# Reading a nanobody interface with a DUF3060 protein

The starting design is a nanobody that lies across several strands and neighbouring loops of a DUF3060 domain-containing protein from Mycolicibacterium. All complexes here are computer models, and the binding outcomes are predicted from them rather than measured.

Target sequence: MAAAGVIALPLALTVGMPGAAAKNGDTHVTGQGIEQTLDCNNSTLFVNGTDIHVNALGTCWAVTVQGSSNVVVADNVINDITVYGYDQTVFYKNGDPLLVDRGRELQMTNQIARVPA

Starting nanobody: EVQLQASGGGLVQAGGSLRLSCAASRSYSRILLNGWYRQAPGKQRELVASITSNDETLYPDSVKGRFAISRDNAENTVYLQMNSLKPEDTAVYYCNTKIAGRGNFWGQGTQVTVSS

Backbone model:
Amino acid sequence: MAAAGVIALPLALTVGMPGAAAKNGDTHVTGQGIEQTLDCNNSTLFVNGTDIHVNALGTCWAVTVQGSSNVVVADNVINDITVYGYDQTVFYKNGDPLLVDRGRELQMTNQIARVPA
Amino acid sequence: EVQLQASGGGLVQAGGSLRLSCAASRSYSRILLNGWYRQAPGKQRELVASITSNDETLYPDSVKGRFAISRDNAENTVYLQMNSLKPEDTAVYYCNTKIAGRGNFWGQGTQVTVSS
Repeated sequence: MAAAGVIALPLALTVGMPGAAAKNGDTHVTGQGIEQTLDCNNSTLFVNGTDIHVNALGTCWAVTVQGSSNVVVADNVINDITVYGYDQTVFYKNGDPLLVDRGRELQMTNQIARVPA
Repeated sequence: EVQLQASGGGLVQAGGSLRLSCAASRSYSRILLNGWYRQAPGKQRELVASITSNDETLYPDSVKGRFAISRDNAENTVYLQMNSLKPEDTAVYYCNTKIAGRGNFWGQGTQVTVSS
């Protein structure tokens, strides 16, 4: 006698669980001295350049920053924050991403910090 | 070139308050970020407060609700109001200003010591 226990999960609240969504492509901000506010819309945000400031609204799947002296403030990051280069700053308000600082560490110049809303 | 002067540290009992100041030698028009960081002996430097170019203030969990950053552009000065101080807030506090086209600049540290 095998009763296939139907766990009738009206907890179908698990359907479409936020943290399980795949990333939604890539968002690129490349250049010098750009200041931009954008909706990440589950994409991976790539910032490449110098003196860029991005206010990343909504949810980023991931954030990757390359170059120097860039600032990213992100509402929510799911998978990872990866930083290359010098004097980069990434603040995130929500999420539990893997934090990876690949920058040179001659003088502890990159900053990644959680700053809850 | 860019000179930041941090002041206001000292010895205070737990539960007390201090106000730190960070004065720039002149005004700068393209400030991307001002911040306060701290470093205790044997620990890595950590963020305690930041204010962005559009006046958004940001804090880690460890100080949120107790510390407040503000900026007075007329005086070229950034402040850190520190309330409800705890012994674990004991550290050297550093201010930082990131200026587009110029780079990232640090003031000298100011010691904050919180006794129980």

Numbering runs sequentially along each chain, not by an antibody scheme, and substituted residues always belong to the binder.

Binder Leu33, Leu47, Ser50 and Leu58 surround target Phe91, with Leu33 also reaching target Val71 and Leu58 reaching target Val73. Binder Leu32, Ala100 and Gly101 gather at target Asp51, while binder Lys98 and Asn104 meet target Asp87. The nanobody framework also touches the target's C-terminal stretch. Each design is made from, and compared with, the working design, meaning the best so far.

## Threonine in place of Leu33

Will the target be bound less tightly with threonine at this CDR1 position?

Prediction: Yes, far less tightly. Leucine rests against target Val71, Thr89 and Phe91, whereas the threonine design has no reliable modelled placement. A shorter, more polar side chain probably covers this largely hydrophobic patch poorly. Leu33 stays.

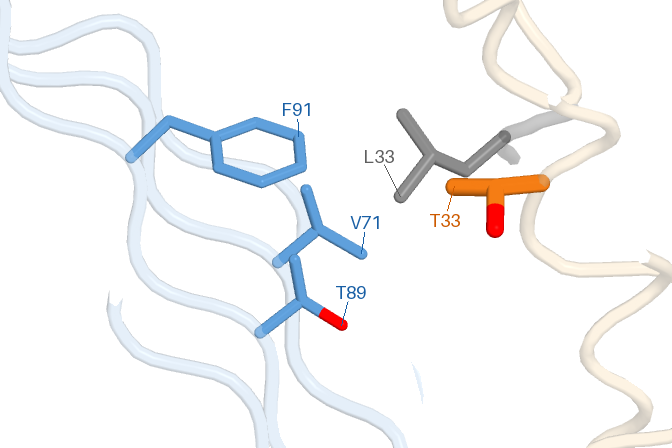
Threonine in place of Leu33 near target Val71, Thr89 and Phe91, with the old side chain gray, the new one orange and target residues blue. In every panel, a dashed line is a polar contact in that particular model; the discussion ignores those that don't recur across predictions.

## Arginine in place of Lys98

Is binding better with arginine at this CDR3 position, or not?

Prediction: Not better, and in fact much worse. Lysine lies against target Val71 and hydrogen-bonds to the backbone of target Asp87. Arginine keeps the charge but leaves the binding arrangement uncertain, perhaps because its broad tip does not fit. Lys98 stays.

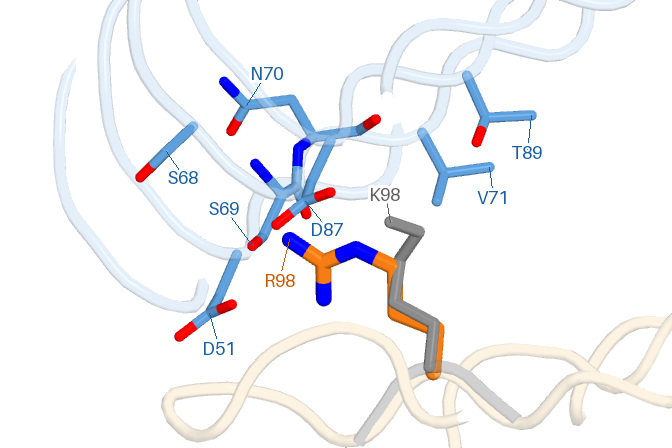
Arginine in place of Lys98, overlaid on the earlier pose near target Val71, Asp87 and Thr89.

## Asparagine in place of Thr52, glutamine in place of Asn54, phenylalanine in place of Leu58

Is binding lower or higher after these CDR2 substitutions?

Prediction: Much lower. Thr52 grazes target His53 and Val73, Asn54 has no steady partner, and Leu58 nestles against target Val73, Phe91 and Val115. No convincing complex emerges afterwards. Phenylalanine may crowd that patch, but its effect is not isolated. None is kept.

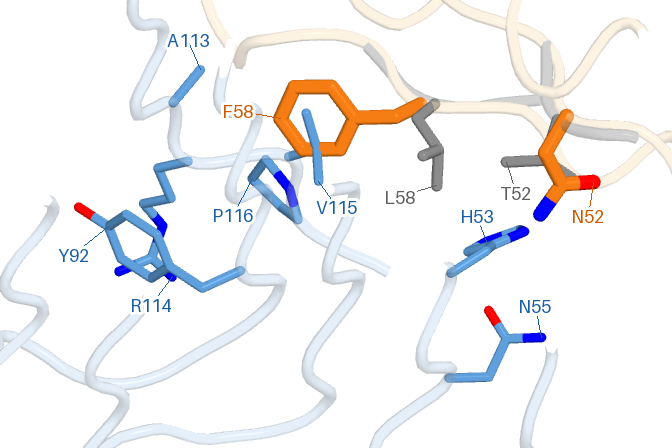
Phenylalanine in place of Leu58 and asparagine in place of Thr52, overlaid on the earlier pose near target His53 and Val115.

## Isoleucine in place of Leu58

Does isoleucine here raise, lower or preserve binding?

Prediction: It lowers it sharply. Leucine's fit against target Val73, Phe91 and Val115 gives way to an uncertain placement. The two side chains match in size, but isoleucine branches nearer the backbone, so shape seems to matter. Leu58 stays.

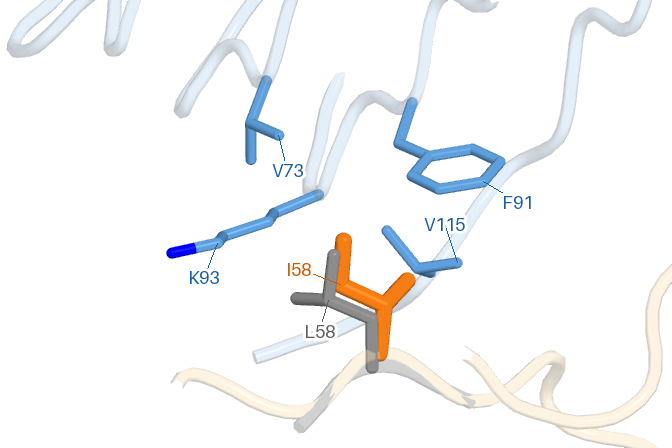
Isoleucine in place of Leu58, overlaid on the earlier pose near target Val73, Phe91 and Val115.

## Proline in place of Ser53, leucine in place of Ala100, tryptophan in place of Asn104

Would dropping this design mean missing a better binder?

Prediction: No, drop it; binding declines steeply. Ser53 hydrogen-bonds to target Glu35, Ala100 touches target Asp51, and Asn104 touches target Asp87. The new contacts cannot be established. Losing a hydroxyl and putting bulky hydrophobic groups beside acidic loops could both contribute.

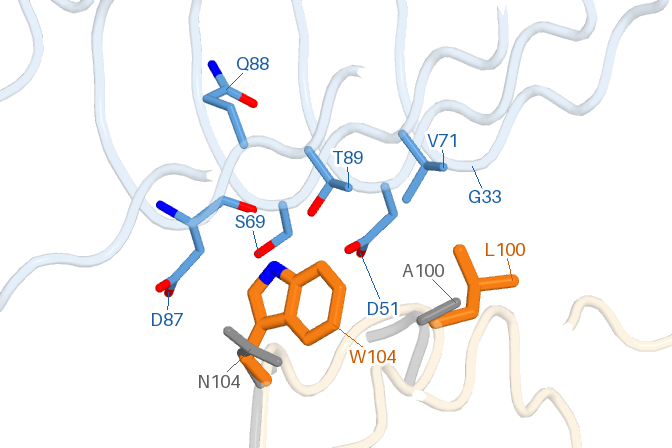
Tryptophan in place of Asn104 and leucine in place of Ala100, overlaid on the earlier pose near target Asp51 and Asp87.

## Threonine in place of Ser53, serine in place of Ala100, arginine in place of Asn104

Will the target be bound less tightly after these substitutions?

Prediction: Yes, much less tightly. The original residues meet target Glu35, Asp51 and Asp87, and hydroxyls and a positive charge might seem suitable partners. Yet the model finds no dependable pose, and the contacts do not explain why. The set is discarded.

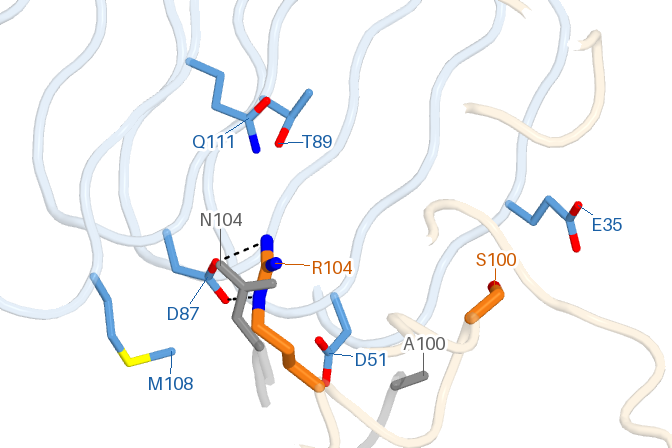
Arginine in place of Asn104 and serine in place of Ala100, with target Glu35, Asp51 and Asp87.

## Glutamate in place of Leu32, isoleucine in place of Glu56, arginine in place of Tyr59

Is binding better with this combination, or not?

Prediction: No, it is far worse. Leu32 leans on target Asp51, Glu56 forms a salt bridge with target Lys93, and Tyr59 brushes the target's tail. The altered complex is unresolved. Repulsion from Asp51 and removal of the bridge are plausible causes. None carries forward.

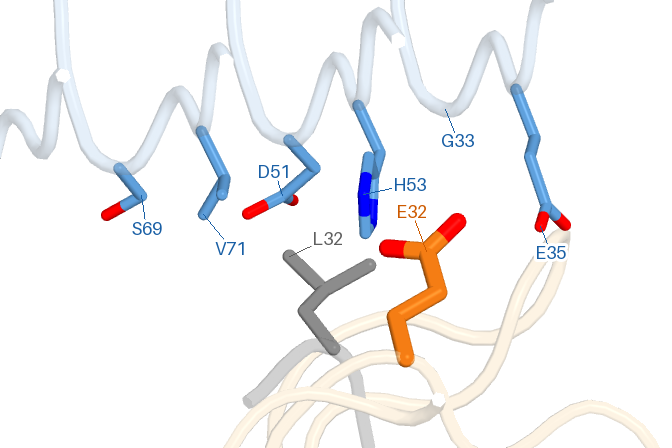
Glutamate in place of Leu32, with target Glu35, Asp51 and His53.

## Glutamine in place of Leu32, leucine in place of Glu56, proline in place of Ala100

Is binding lower or higher after these substitutions?

Prediction: Far lower. Two residues touching target Asp51 change, and target Lys93 again loses its acidic partner. Proline might also distort CDR3, but without a trustworthy pose the cause remains open. The working design stands.

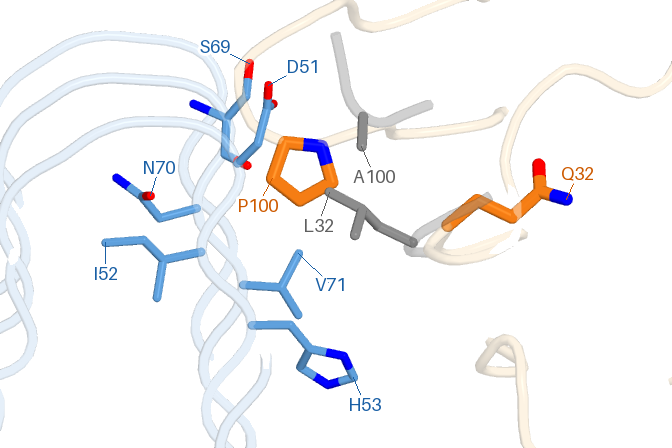
Proline in place of Ala100 and glutamine in place of Leu32, overlaid on the earlier pose near target Asp51, His53 and Ser69.

## Lysine in place of Thr57

Does lysine at this CDR2 position raise, lower or preserve binding?

Prediction: It raises it. Neither side chain contacts the target steadily, although binder Ser53 gains a hydrogen bond to target His53. The effect may be indirect, through the way CDR2 settles. Lys57 joins the working design.

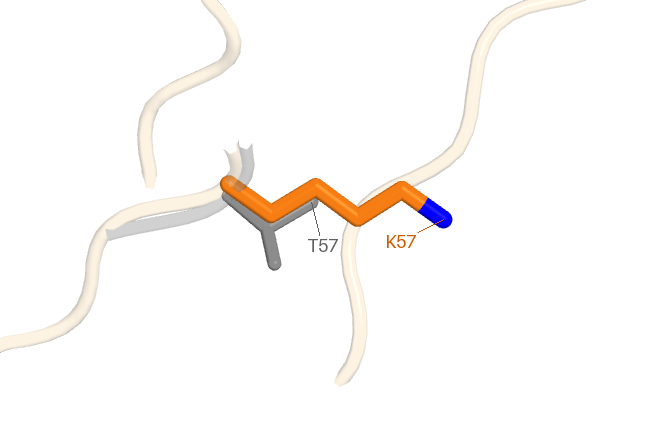
Lysine in place of Thr57, with no target residue close enough to draw.

## Isoleucine in place of Leu32, valine in place of Leu33, alanine in place of Gly101

Would leaving this design out mean overlooking a better binder?

Prediction: No, leave it out; binding falls greatly. Leu32 and the Gly101 backbone engage target Asp51, while Leu33 covers target Val71, Thr89 and Phe91. The replacements yield no clear docking position. Altered branching or lost glycine flexibility could be responsible.

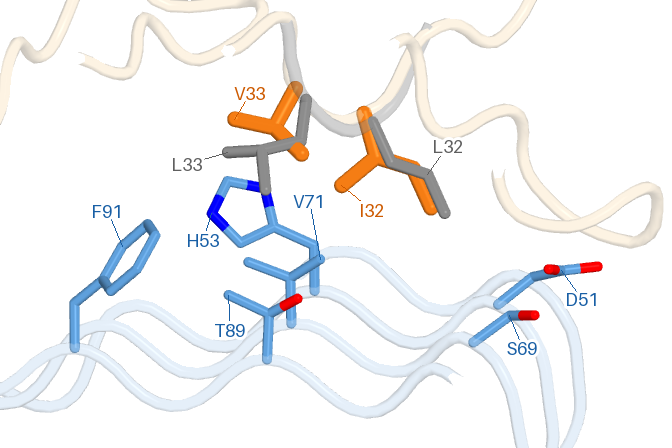
Isoleucine in place of Leu32 and valine in place of Leu33, overlaid on the earlier pose near target Asp51, Val71 and Phe91.

## Methionine in place of Leu58

Will the target be bound less tightly with methionine here?

Prediction: Yes, far less tightly. Like leucine, methionine touches target Val73, Phe91 and Val115. However, binder Leu32 leaves target Asp51, and binder Ser53 loses its hydrogen bonds to target Glu35 and His53. The longer chain may shift how the nanobody sits. Leu58 stays.

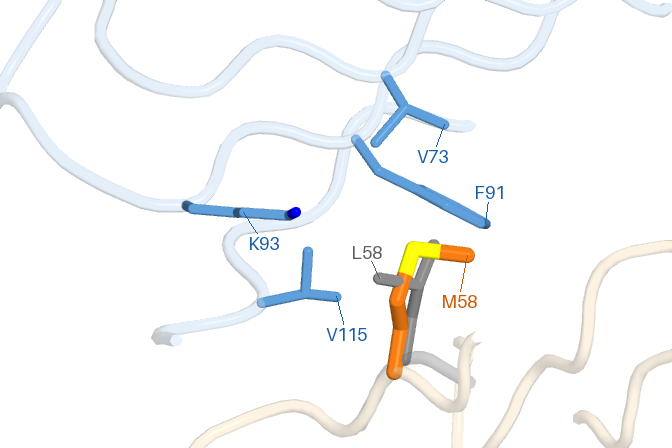
Methionine in place of Leu58, with target Val73, Phe91 and Val115.

## Phenylalanine in place of Tyr28, proline in place of Ser29, valine in place of Thr52

Is binding better after these substitutions, or not?

Prediction: Better, yes. Where threonine only skims the surface, valine presses against target His53 and Phe91, and binder Asn54 now meets His53 too. Exchanging a hydroxyl for a methyl plausibly suits these rings. CDR1 positions 28 and 29 lack steady target contacts before and after but may shape their loop. Credit cannot be divided here, and all three are kept.

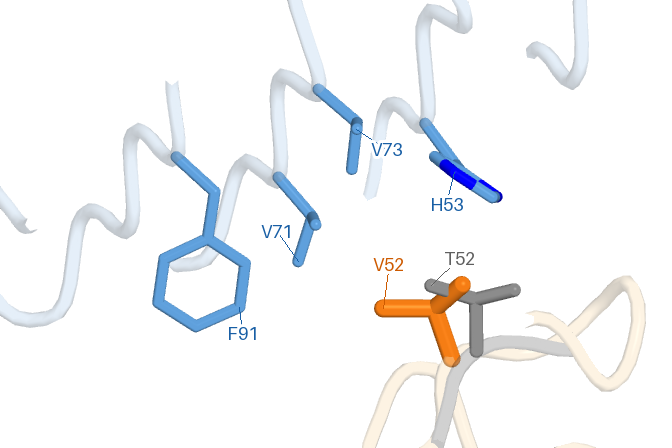
Valine in place of Thr52, with target His53, Val73 and Phe91.

## Glycine in place of Ser53

Is binding lower or higher with glycine at this CDR2 position?

Prediction: Neither; essentially the same. Serine's hydrogen bonds to target Glu35 and His53 disappear, and glycine makes no lasting contact. Those bonds may be worth little more than the bonds to water they replace. The working design retains Ser53.

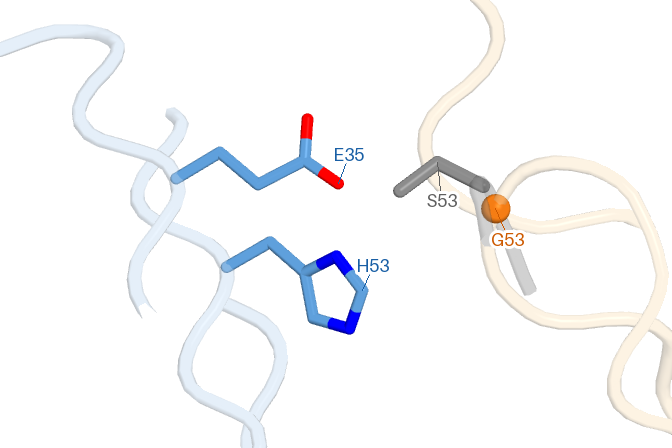
Glycine in place of Ser53, with target Glu35 and His53.

## Tyrosine in place of Leu58

Does tyrosine here raise, lower or preserve binding?

Prediction: It lowers it. Contact with target Val73, Phe91 and Val115 persists, but binder Glu56 loses its bridge to target Lys93. Binder Asn54 also leaves target His53, and binder Arg30 loses a hydrogen bond to target Gly33. The larger ring may displace the binder. Leu58 stays.

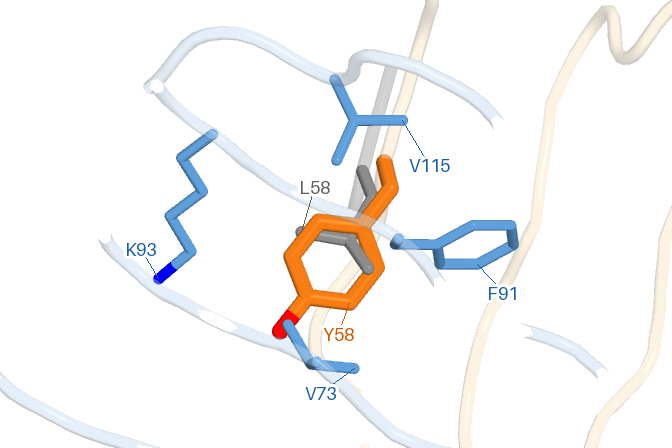
Tyrosine in place of Leu58, with target Val73, Phe91, Lys93 and Val115.

## Serine in place of Asn104

Would dropping this CDR3 substitution mean missing a better binder?

Prediction: Yes, keep it; it binds better. Asparagine rests against target Asp87, whereas serine hydrogen-bonds to it through both backbone and side chain. Binder Lys98 gains a salt bridge with Asp87 and a hydrogen bond to target Thr89. The smaller residue probably lets this polar network close up. Ser104 carries forward.

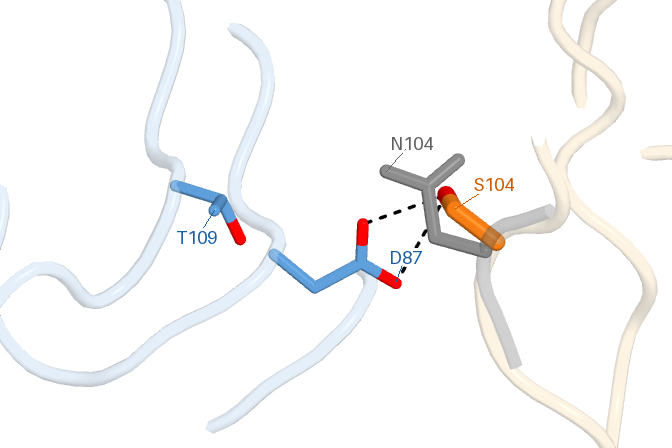
Serine in place of Asn104, with target Asp87 and Thr109.

## Tyrosine in place of Phe28, threonine in place of Val52, asparagine in place of Ser104

Will the target be bound less tightly after these reversions?

Prediction: Yes, less tightly. Position 52 loses its close fit with target His53 and Phe91, and position 104 its hydrogen bonds to target Asp87. Binder Arg30 gives up contacts with target Gly33, Glu35 and Asp51. Binder Leu33 regains target Phe91, apparently without compensating. None is adopted.

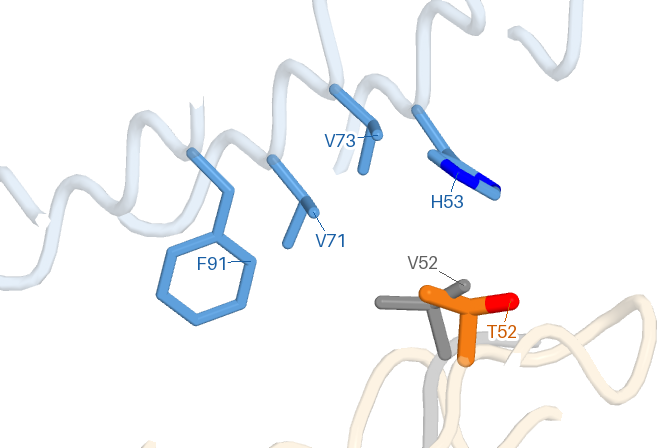
Threonine in place of Val52, with target His53, Val73 and Phe91.

## Serine in place of Pro29, threonine in place of Val52, asparagine in place of Ser104

Is binding better after these reversions, or not?

Prediction: No, it is far worse. Position 52 loosens again, binder Asn54 leaves target His53, and binder Lys98 loses its bond to target Thr89, although Asn104 hydrogen-bonds to target Asp87. The previous design shares two of these reversions and suffers less, suggesting that Pro29 matters more than Phe28, perhaps by stiffening CDR1. The working design stands.

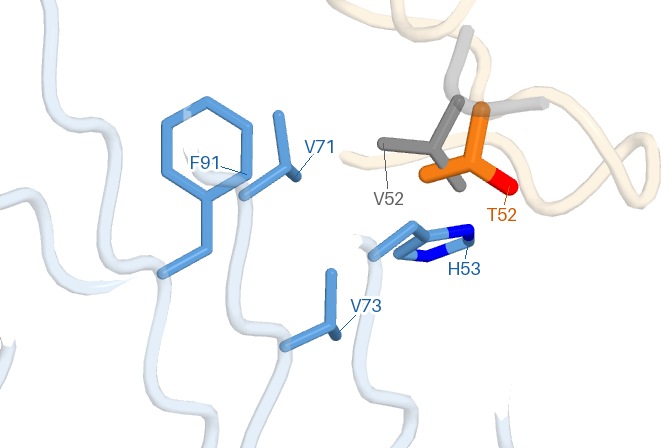
Threonine in place of Val52, with target His53, Val71 and Phe91.

## Isoleucine in place of Ser50, leucine in place of Ile99, leucine in place of Gly101

Is binding lower or higher with this combination?

Prediction: Much lower. Position 50 still meets target Phe91, and position 99 still grazes target Asp51. Leu101 keeps the backbone hydrogen bond to Asp51 and adds packing, but binder Arg30 and Leu32 lose their contacts with that aspartate. Added bulk may crowd out CDR1, though no substitution is isolated. The set is discarded.

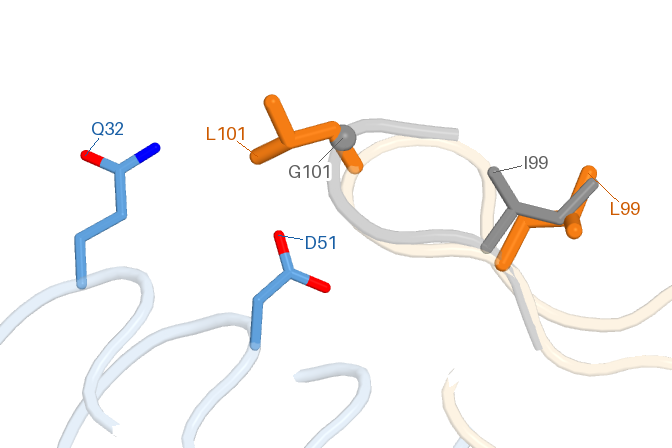
Leucine in place of both Gly101 and Ile99, with target Gln32 and Asp51.

## Leucine in place of Asn54, arginine in place of Gly103, glutamate in place of Ser104

Do these substitutions raise, lower or preserve binding?

Prediction: They lower it greatly. Leu54 loses asparagine's contact with target His53, Arg103 finds no steady partner, and Glu104 puts a negative charge beside target Asp87, where serine makes hydrogen bonds. CDR1 contacts also drop away. Repulsion is a likely contributor, though not separately tested. None is kept.

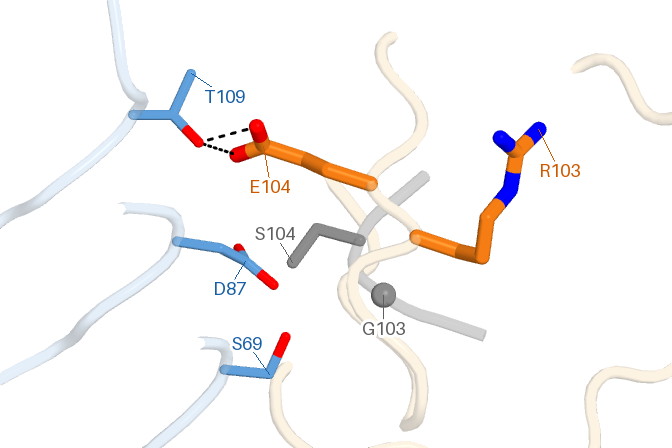
Glutamate in place of Ser104 and arginine in place of Gly103, with target Ser69, Asp87 and Thr109.

## The resulting design

The best design overall carries Phe28, Pro29, Val52, Lys57 and Ser104. It is predicted to bind far better than the starting nanobody, and its interface is modelled with confidence.

Final nanobody: EVQLQASGGGLVQAGGSLRLSCAASRSFPRILLNGWYRQAPGKQRELVASIVSNDEKLYPDSVKGRFAISRDNAENTVYLQMNSLKPEDTAVYYCNTKIAGRGSFWGQGTQVTVSS

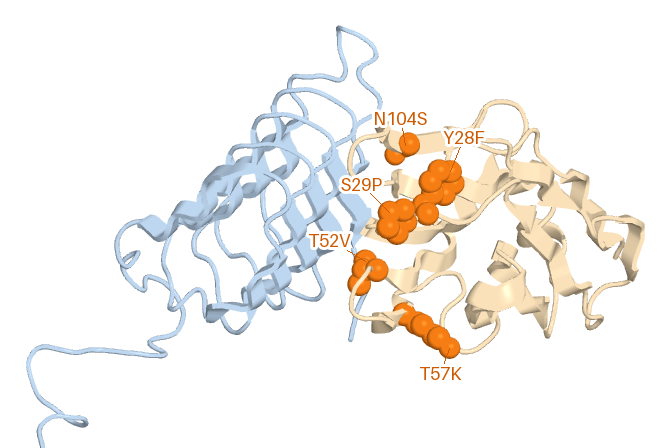
The whole final complex, with the target pale blue, the binder pale orange and side chains that differ from the start as orange spheres.

## What this target wants from a binder

The predictions favor closely fitted aliphatic side chains on the target's strands: binder Leu33 on target Val71 and Thr89, binder Val52 on target His53 and Phe91, and binder Leu58 on target Val73, Phe91 and Val115. Hydrophobicity alone seems insufficient, since isoleucine, methionine and tyrosine at position 58 all weaken predicted binding.

At target Asp87, they favor binder Lys98 beside a small hydrogen-bonding Ser104. Around target Asp51, they favor keeping binder Leu32 and the small Ala100 and Gly101. Binder Arg30 and Glu56 supply modelled salt bridges to target Glu35 and Lys93, respectively. Binder Lys57 and probably Pro29 help indirectly, whereas the Ser53 side chain appears dispensable.

The predictions argue against threonine at binder position 33 and arginine at 98. Less certainly, because the evidence comes from combined substitutions, they also argue against removing the charge of binder Glu56 or placing extra bulk or negative charge beside target Asp51 and Asp87.